# Substitutions in a nanobody against a Natronomonas DUF3006 protein

The target was a DUF3006 family protein from Natronomonas.

Target sequence: MTLLSGSAVAADAGDTAVVDQVGEEYALIFVEEGGQQEGRLVETTELPEEGRHANAVLREVDGEWTYDEAETERRYEAAQSRFDELSEDL

Starting nanobody (VHH), numbered sequentially along the chain: QVQLVESGGGLVQAGDSLRLSCAASGRSMSSYIMGWFRQAPGKERERVASINWTGDKTDYADSVKGRFTISRDNAKRTLYLQMNTLKPEDTAVYYCAALDIYLNFYWGQGTQVTVSS

Co-folded model of the target and the binder:
Amino acid sequence: MTLLSGSAVAADAGDTAVVDQVGEEYALIFVEEGGQQEGRLVETTELPEEGRHANAVLREVDGEWTYDEAETERRYEAAQSRFDELSEDL
Amino acid sequence: QVQLVESGGGLVQAGDSLRLSCAASGRSMSSYIMGWFRQAPGKERERVASINWTGDKTDYADSVKGRFTISRDNAKRTLYLQMNTLKPEDTAVYYCAALDIYLNFYWGQGTQVTVSS
Repeated sequence: MTLLSGSAVAADAGDTAVVDQVGEEYALIFVEEGGQQEGRLVETTELPEEGRHANAVLREVDGEWTYDEAETERRYEAAQSRFDELSEDL
Repeated sequence: QVQLVESGGGLVQAGDSLRLSCAASGRSMSSYIMGWFRQAPGKERERVASINWTGDKTDYADSVKGRFTISRDNAKRTLYLQMNTLKPEDTAVYYCAALDIYLNFYWGQGTQVTVSS
């Protein structure tokens, strides 16, 4: 397990992460960096309860992960629209 | 990234049933909107069924409604298509597809279903 050790730097913009899967003790999240995603294993209790599900968008604020409900919904709607567009184009 | 592998295709007679499976590896399957598509010889690929990442919303092509059922088992990392009352016009290569939150599509290699009269 790799923990983020740069917590003092995280106070500025804060990282964005997307939850991939949530286990009983650990969750796998993907931290977004420059168009790439880096997988990290974190303790499930470090995630906000509202964000303990796949595709939850998390924001790092003052060293803690917070759930971004609006962005989560926005990304879901965009994905559903993109899927529907493929079906129409076929 | 996700890799998708279909299985369960084969040669059957009209009226038979088949169940297709799509094994997903890589990132969690819960992260994807998923679906089944098919392509018959000389025709364009068409959507057969789709299912959202929680499994509570499904959609079907009119030609398969009432006969086909899409489902997902995210814990087993598998997408299913139960095909009942198969007809010769269901003959096609069937493809598993997934769409992630970053709007990327991923496709399996396909599995052949052939329904003889």

Every structure and binding outcome here came from computation rather than experiment.

## Design 1: S to Y at position 28

In the starting binder, the first reference, S28 of CDR1 lay against target D20 and made a backbone hydrogen bond to it. Introducing Y decreased the predicted affinity. Y28 only grazed D20 and the hydrogen bond was gone, suggesting that the ring kept the loop from approaching as closely. The reference was unchanged.

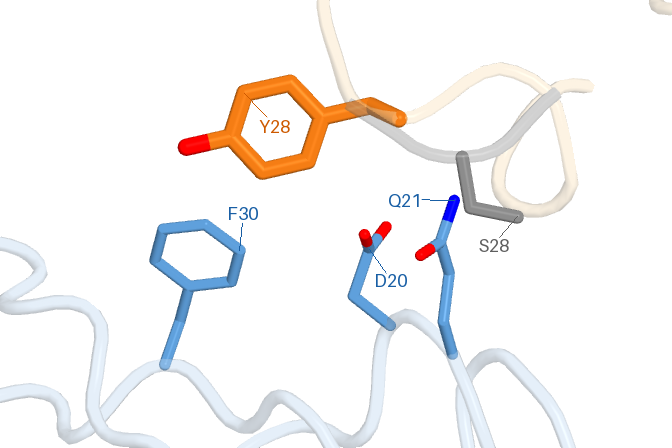
S to Y at position 28, with the old side chain gray, the new one orange, and target D20, Q21 and F30 blue. Throughout, dashed lines are the polar contacts of just the one model drawn; the text goes by what most predictions agree on, which may be fewer bonds.

## Design 2: S to R at position 50 and F to G at position 105

Binder S50 in CDR2 touched target F83, while F105 in CDR3 covered target R82, F83 and L86. The prediction for this pair was stronger binding, and it became the reference.

R50 lay along target Q80 and F83 and formed a salt bridge with D84, whereas G105 only brushed L86. In the binder framework, R47 also bridged to target D84, and R45 gained contact and a backbone hydrogen bond with target S87. Arginine plausibly suited the acidic site, and removing the ring may have let the framework approach, but the two effects were not separated.

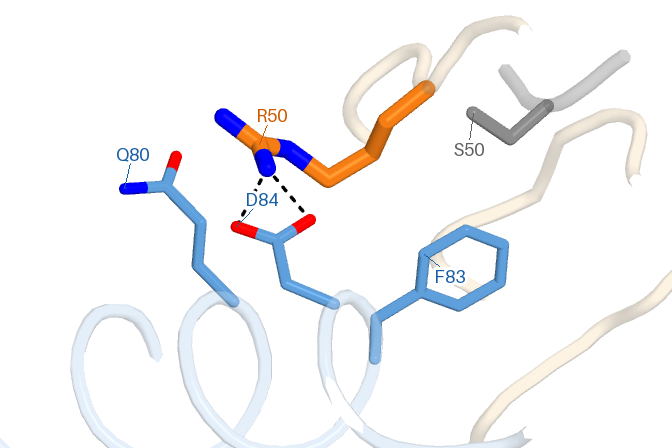
S to R at position 50, with target Q80, F83 and D84.

## Design 3: W to L at position 53

Binder W53 in CDR2 rested on target N55 and Y76. With L in its place, modelled binding was worse. L53 touched target A54 and N55 but no longer Y76, so the broad indole was probably needed to span from N55 to the helix. W53 was kept.

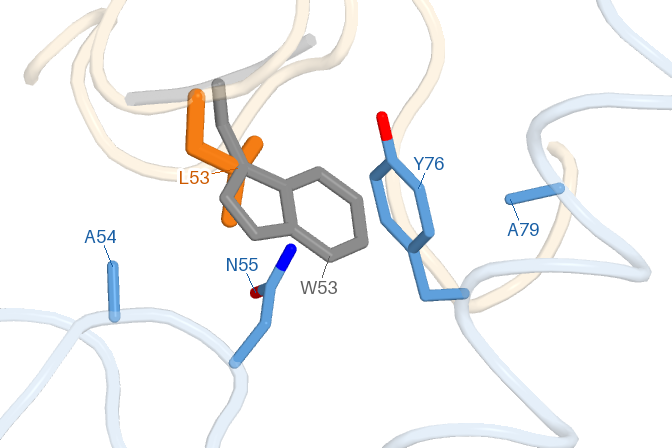
W to L at position 53, with target A54, N55, Y76 and A79.

## Design 4: S to K at position 30

Binder S30 in CDR1 made only glancing contact with target D20, A54 and N55. Incorporating K was predicted to leave affinity about the same. K30 remained peripheral and formed no salt bridge with D20, which may explain why its charge added little. Binder W53 gained contact with target A79, while binder S28 lost target Q21. The substitution was not carried forward.

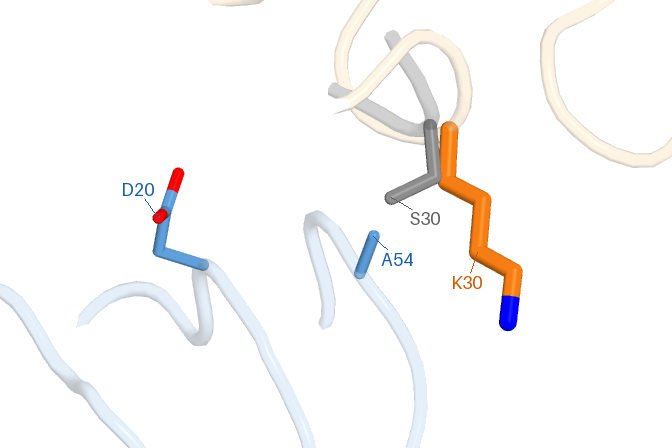
S to K at position 30, with target D20 and A54.

## Design 5: R to W at position 27 and L to W at position 99

Binder R27 in CDR1 formed a salt bridge with target D20 and touched F30; L99 in CDR3 contacted target A79, R82, F83 and L86. For the two tryptophans, binding was expected to fall sharply.

W27 had no stable contact, and W99 lost target A79. Binder R45 also let go of target S87, and binder A97 of target F83. The lost charge pair, crowding at the helix, or both could have been responsible. Neither substitution was kept.

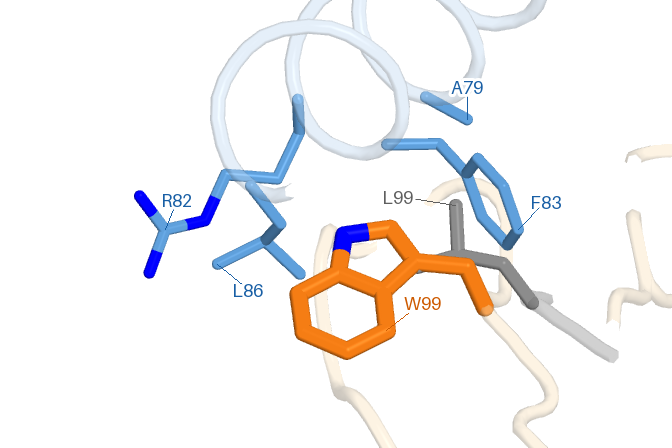
L to W at position 99, with target A79, R82, F83 and L86.

## Design 6: L to A at position 99

Binder L99 still faced target A79, R82, F83 and L86. Introducing A increased the predicted affinity, making this design the reference.

A99 touched only target F83. Nearby, binder L103 gained a backbone hydrogen bond to target R82 while losing contact with A79. The smaller side chain may have let CDR3 settle more comfortably on the helix, a reminder that a residue with many neighbours can still be too large.

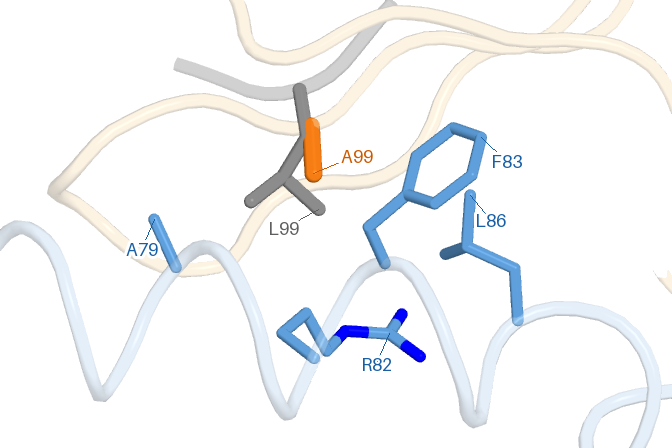
L to A at position 99, with target A79, R82, F83 and L86.

## Design 7: S to A at position 28 and I to T at position 101

Binder S28 touched target Q21, and I101 in CDR3 sat among target V18, N55 and R75. Together the substitutions weakened computed binding, and both were dropped.

A28 still touched Q21, but T101 retained only R75, and binder S31 lost its backbone hydrogen bond to target N55. The shorter, polar threonine probably filled the site beside V18 less well, although an effect of A28 could not be excluded.

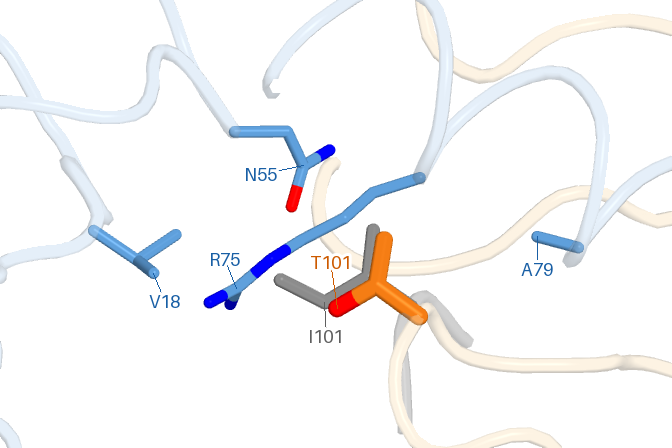
I to T at position 101, with target V18, N55, R75 and A79.

## Design 8: S to G at position 30 and G to R at position 35

In CDR1, binder S30 skimmed target D20, A54 and N55, and binder G35 scarcely reached target F83. Under these substitutions, predicted binding was far worse, and the reference stood. The complex could not be modelled reliably, so contacts offered no explanation. One possibility was that arginine found no room where glycine had been.

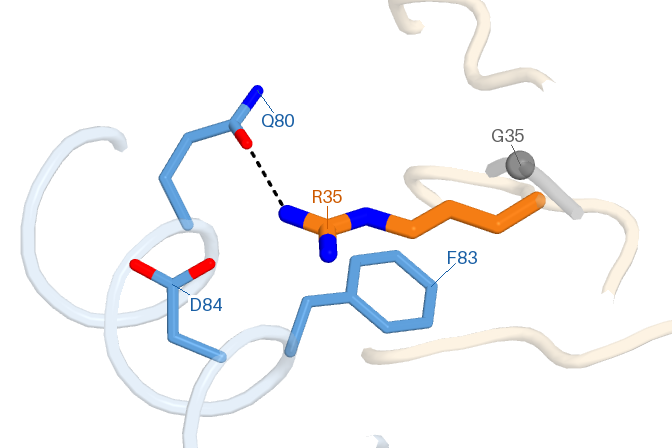
G to R at position 35, with target Q80, F83 and D84.

## Design 9: G to N at position 35 and A to W at position 98

Binder G35 lightly touched target F83, and A98 in CDR3 grazed target F83 and L86. Incorporating N and W reduced the modelled affinity, and neither was retained.

Both new residues remained marginal to F83. Binder R45 and A99 gained target L86 and R82, respectively, and binder R50 hydrogen-bonded to the backbone of target Q80. However, binder S28, I33 and F37 lost target Q21, F83 and S87, respectively. The added bulk seemed to shift its neighbours while contributing little itself.

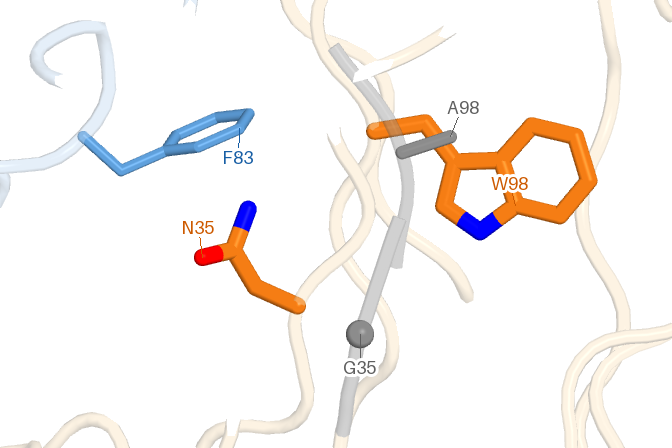
A to W at position 98 and G to N at position 35, with target F83.

## Design 10: A to Y at position 97

Binder A97, at the base of CDR3, sat against target F83. For Y here, binding was predicted to fall steeply.

Y97 reached both F83 and L86 on the target, but binder R50 lost its close fit against target D84, A99 lost target F83, and L103 lost its backbone hydrogen bond to target R82. The ring probably acted as a wedge between the surfaces. A97 stayed.

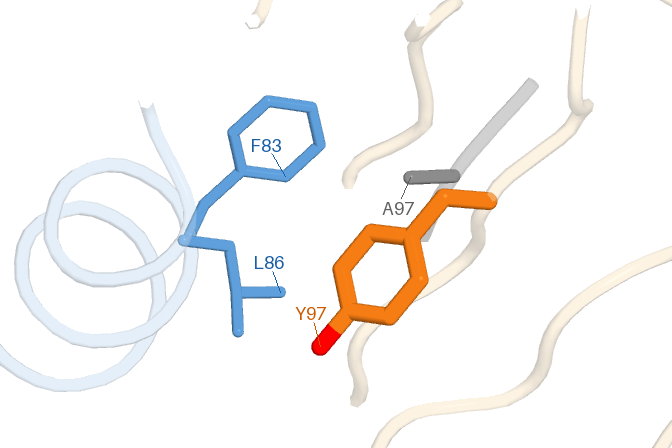
A to Y at position 97, with target F83 and L86.

## Design 11: I to D at position 33 and L to G at position 103

Binder I33 in CDR1 contacted target Y76, A79, Q80 and F83. Binder L103 lay on target A78 and R82, with a backbone hydrogen bond to the latter. The computed result was much weaker binding, and the pair was discarded.

D33 kept only F83, and G103 only the hydrogen bond. A new hydrogen bond from binder N52 to target Y76 did not compensate. Likely causes were the loss of hydrophobic cover on the helix and a charge placed beside F83.

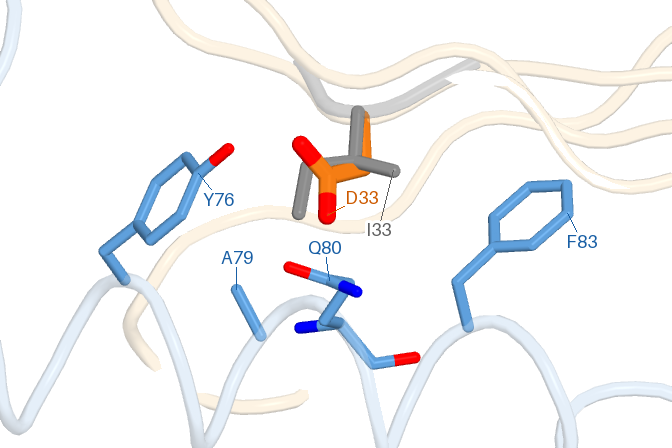
I to D at position 33, with target Y76, A79, Q80 and F83.

## Design 12: R to L at position 50

Binder R50 ran along target Q80, F83 and D84, forming a salt bridge with D84. Under substitution to L, predicted binding was far worse.

L50 touched only F83. Binder R47 also lost packing against D84, and R45 lost its backbone hydrogen bond to target S87. This single change isolated the value of R50, which was kept. Like the original serine, leucine apparently lacked the reach and charge to engage D84.

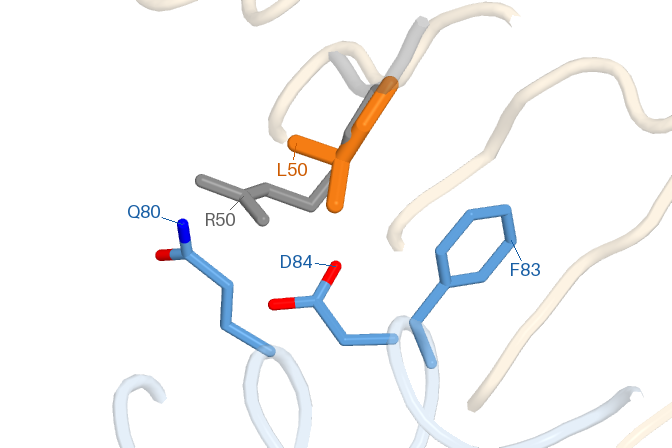
R to L at position 50, with target Q80, F83 and D84.

## Design 13: A to T at position 98 and D to M at position 100

In CDR3, binder A98 grazed target F83 and L86, and binder D100 just reached target A79. Incorporating T and M greatly reduced the predicted affinity, so the reference stood. No dependable arrangement of the complex emerged, leaving the cause unclear. The original residues may have supported the loop's shape despite their slight contact with the target.

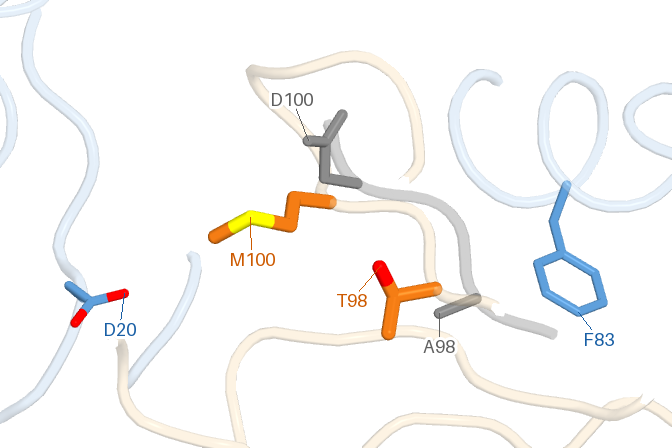
A to T at position 98 and D to M at position 100, with target D20 and F83.

## Design 14: I to V at position 33 and A to G at position 97

Binder I33 touched target Y76, A79, Q80 and F83, and binder A97 also met F83. For this pair, binding was expected to fall, and neither change was kept.

V33 preserved the same partners, but G97 only brushed target F83 and L86. Binder A99 gained target R82, while binder S31 and R45 lost their backbone hydrogen bonds to target N55 and S87. Trimming both side chains may have loosened the fit around F83.

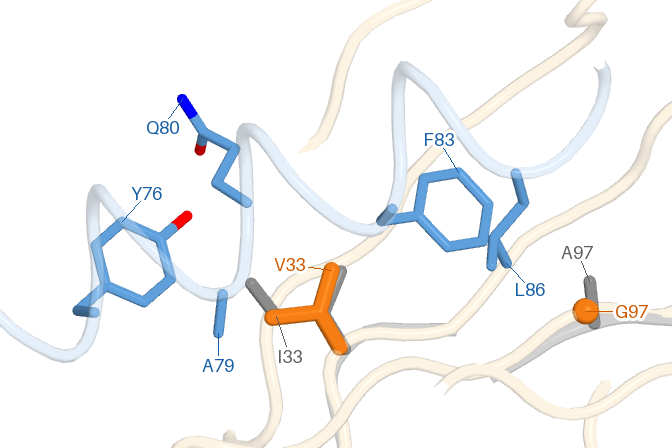
I to V at position 33 and A to G at position 97, with target Y76, A79, Q80, F83 and L86.

## Design 15: G to D at position 105

Binder G105 had only faint contact with target R82 and L86. Introducing D decreased the computed affinity.

D105 formed a salt bridge with R82 and leaned on L86. However, binder L103 and R45 lost their backbone hydrogen bonds to target R82 and S87, and framework W107 lost contact with S87. The new charge pair apparently did not repay the disturbance around it. G105 remained.

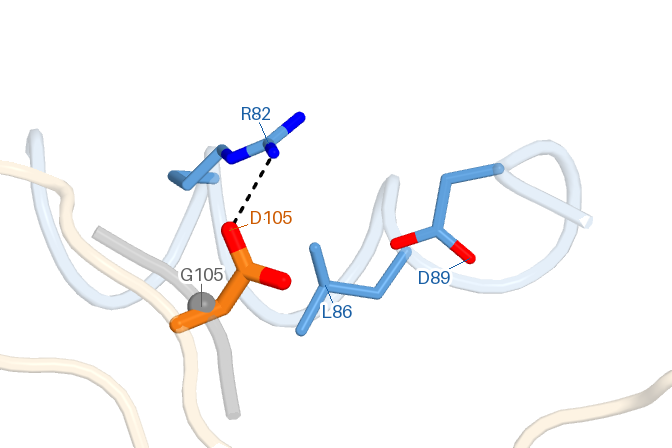
G to D at position 105, with target R82, L86 and D89.

## Design 16: N to S at position 52

Binder N52 in CDR2 rested against target Y76. S at this position strengthened predicted binding, and the design became the reference.

S52 still touched Y76. Binder L103 regained target A79, while binder S28 and Y102 lost contact with target Q21 and E32, respectively. These changes did not clearly explain the gain, though a smaller residue may have fitted more easily beside Y76.

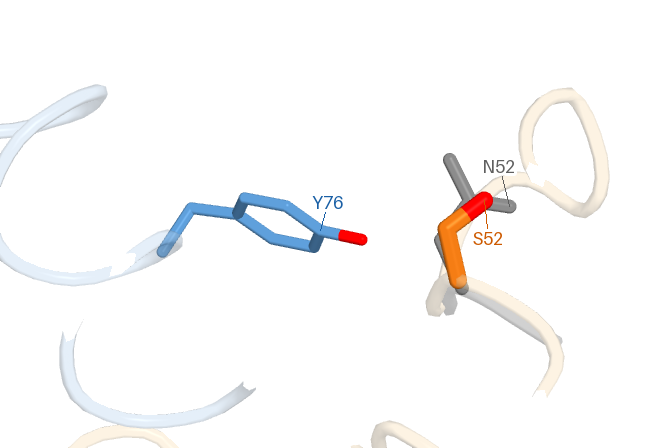
N to S at position 52, with target Y76.

## Design 17: G to D at position 35 and L to P at position 103

Binder G35 lay at the edge of target F83. Binder L103 covered target A78, A79 and R82 and made a backbone hydrogen bond to R82. Under these substitutions, modelled binding was far worse, and both were dropped.

D35 hardly met F83, and P103 kept the hydrogen bond but lost A79. Binder Y102 gained a hydrogen bond to target Q37, but binder I33 and R47 lost target F83, and R45 lost packing against target S87. A poorly solvated charge at 35 or a loop stiffened by proline could have been the cause.

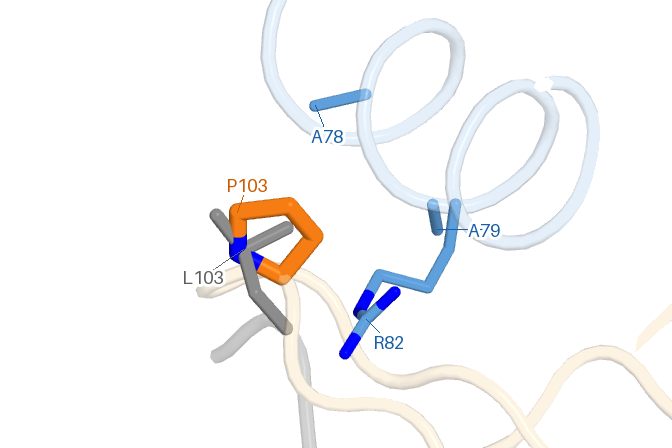
L to P at position 103, with target A78, A79 and R82.

## Design 18: S to F at position 52

Binder S52 touched target Y76. For F here, binding was predicted to fall.

F52 reached target Q80 as well as Y76, but binder I33 lost Y76, and S31 lost its backbone hydrogen bond to target N55. The ring probably displaced its neighbours, consistent with serine faring better than either larger residue. S52 was kept.

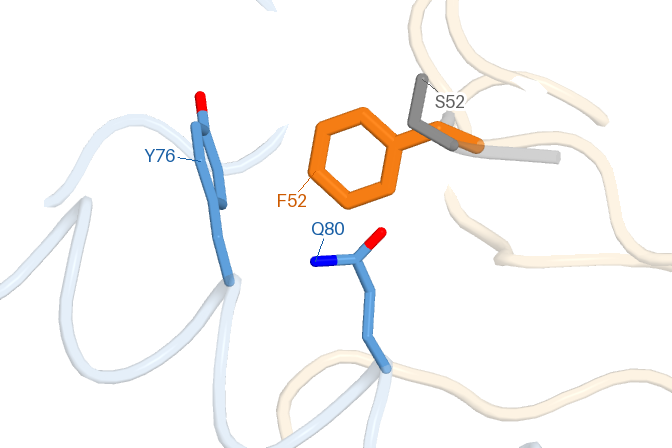
S to F at position 52, with target Y76 and Q80.

## The final design

Design 16 was the best overall, with a confidently modelled interface and far better predicted binding than the start. It carried S to R at position 50, N to S at position 52, L to A at position 99 and F to G at position 105.

Final sequence: QVQLVESGGGLVQAGDSLRLSCAASGRSMSSYIMGWFRQAPGKERERVARISWTGDKTDYADSVKGRFTISRDNAKRTLYLQMNTLKPEDTAVYYCAAADIYLNGYWGQGTQVTVSS

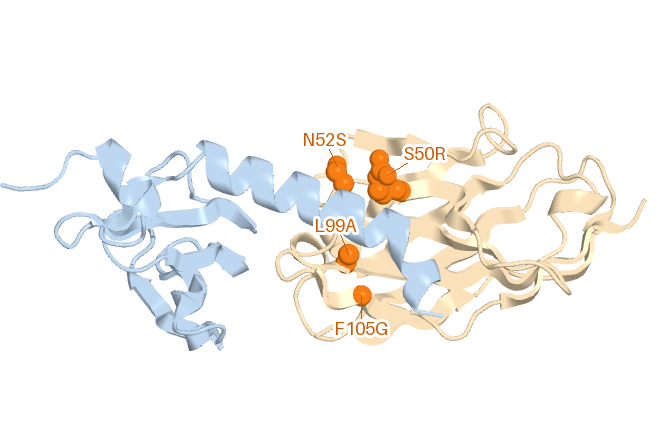
The final complex, with the target pale blue, the binder pale orange and side chains differing from the start as orange spheres.

## What this target wants from a binder

The predictions favored a close fit along the target helix from R75 to S87, centred on F83. Binder I33, F37, A97 and A99 surrounded that ring, while R50 and R47 supplied positive charge for target D84. Framework R45 and W107 held the helix near target S87.

Substantial hydrophobic side chains were favored at binder position 53 and, on evidence from paired substitutions, at 33, 101 and 103. Binder R27 and S31 provided polar contacts to target D20, with S31 also bonding to target N55. Small residues were favored at binder positions 52, 97, 99 and 105.

The predictions argued against aromatic residues at binder positions 28, 52 and 97, and against removing R50. Every design that replaced G35 or A98 also fared worse, though always alongside another substitution. New contacts were generally disfavored when they came at the expense of the backbone hydrogen bonds to target N55, R82 or S87.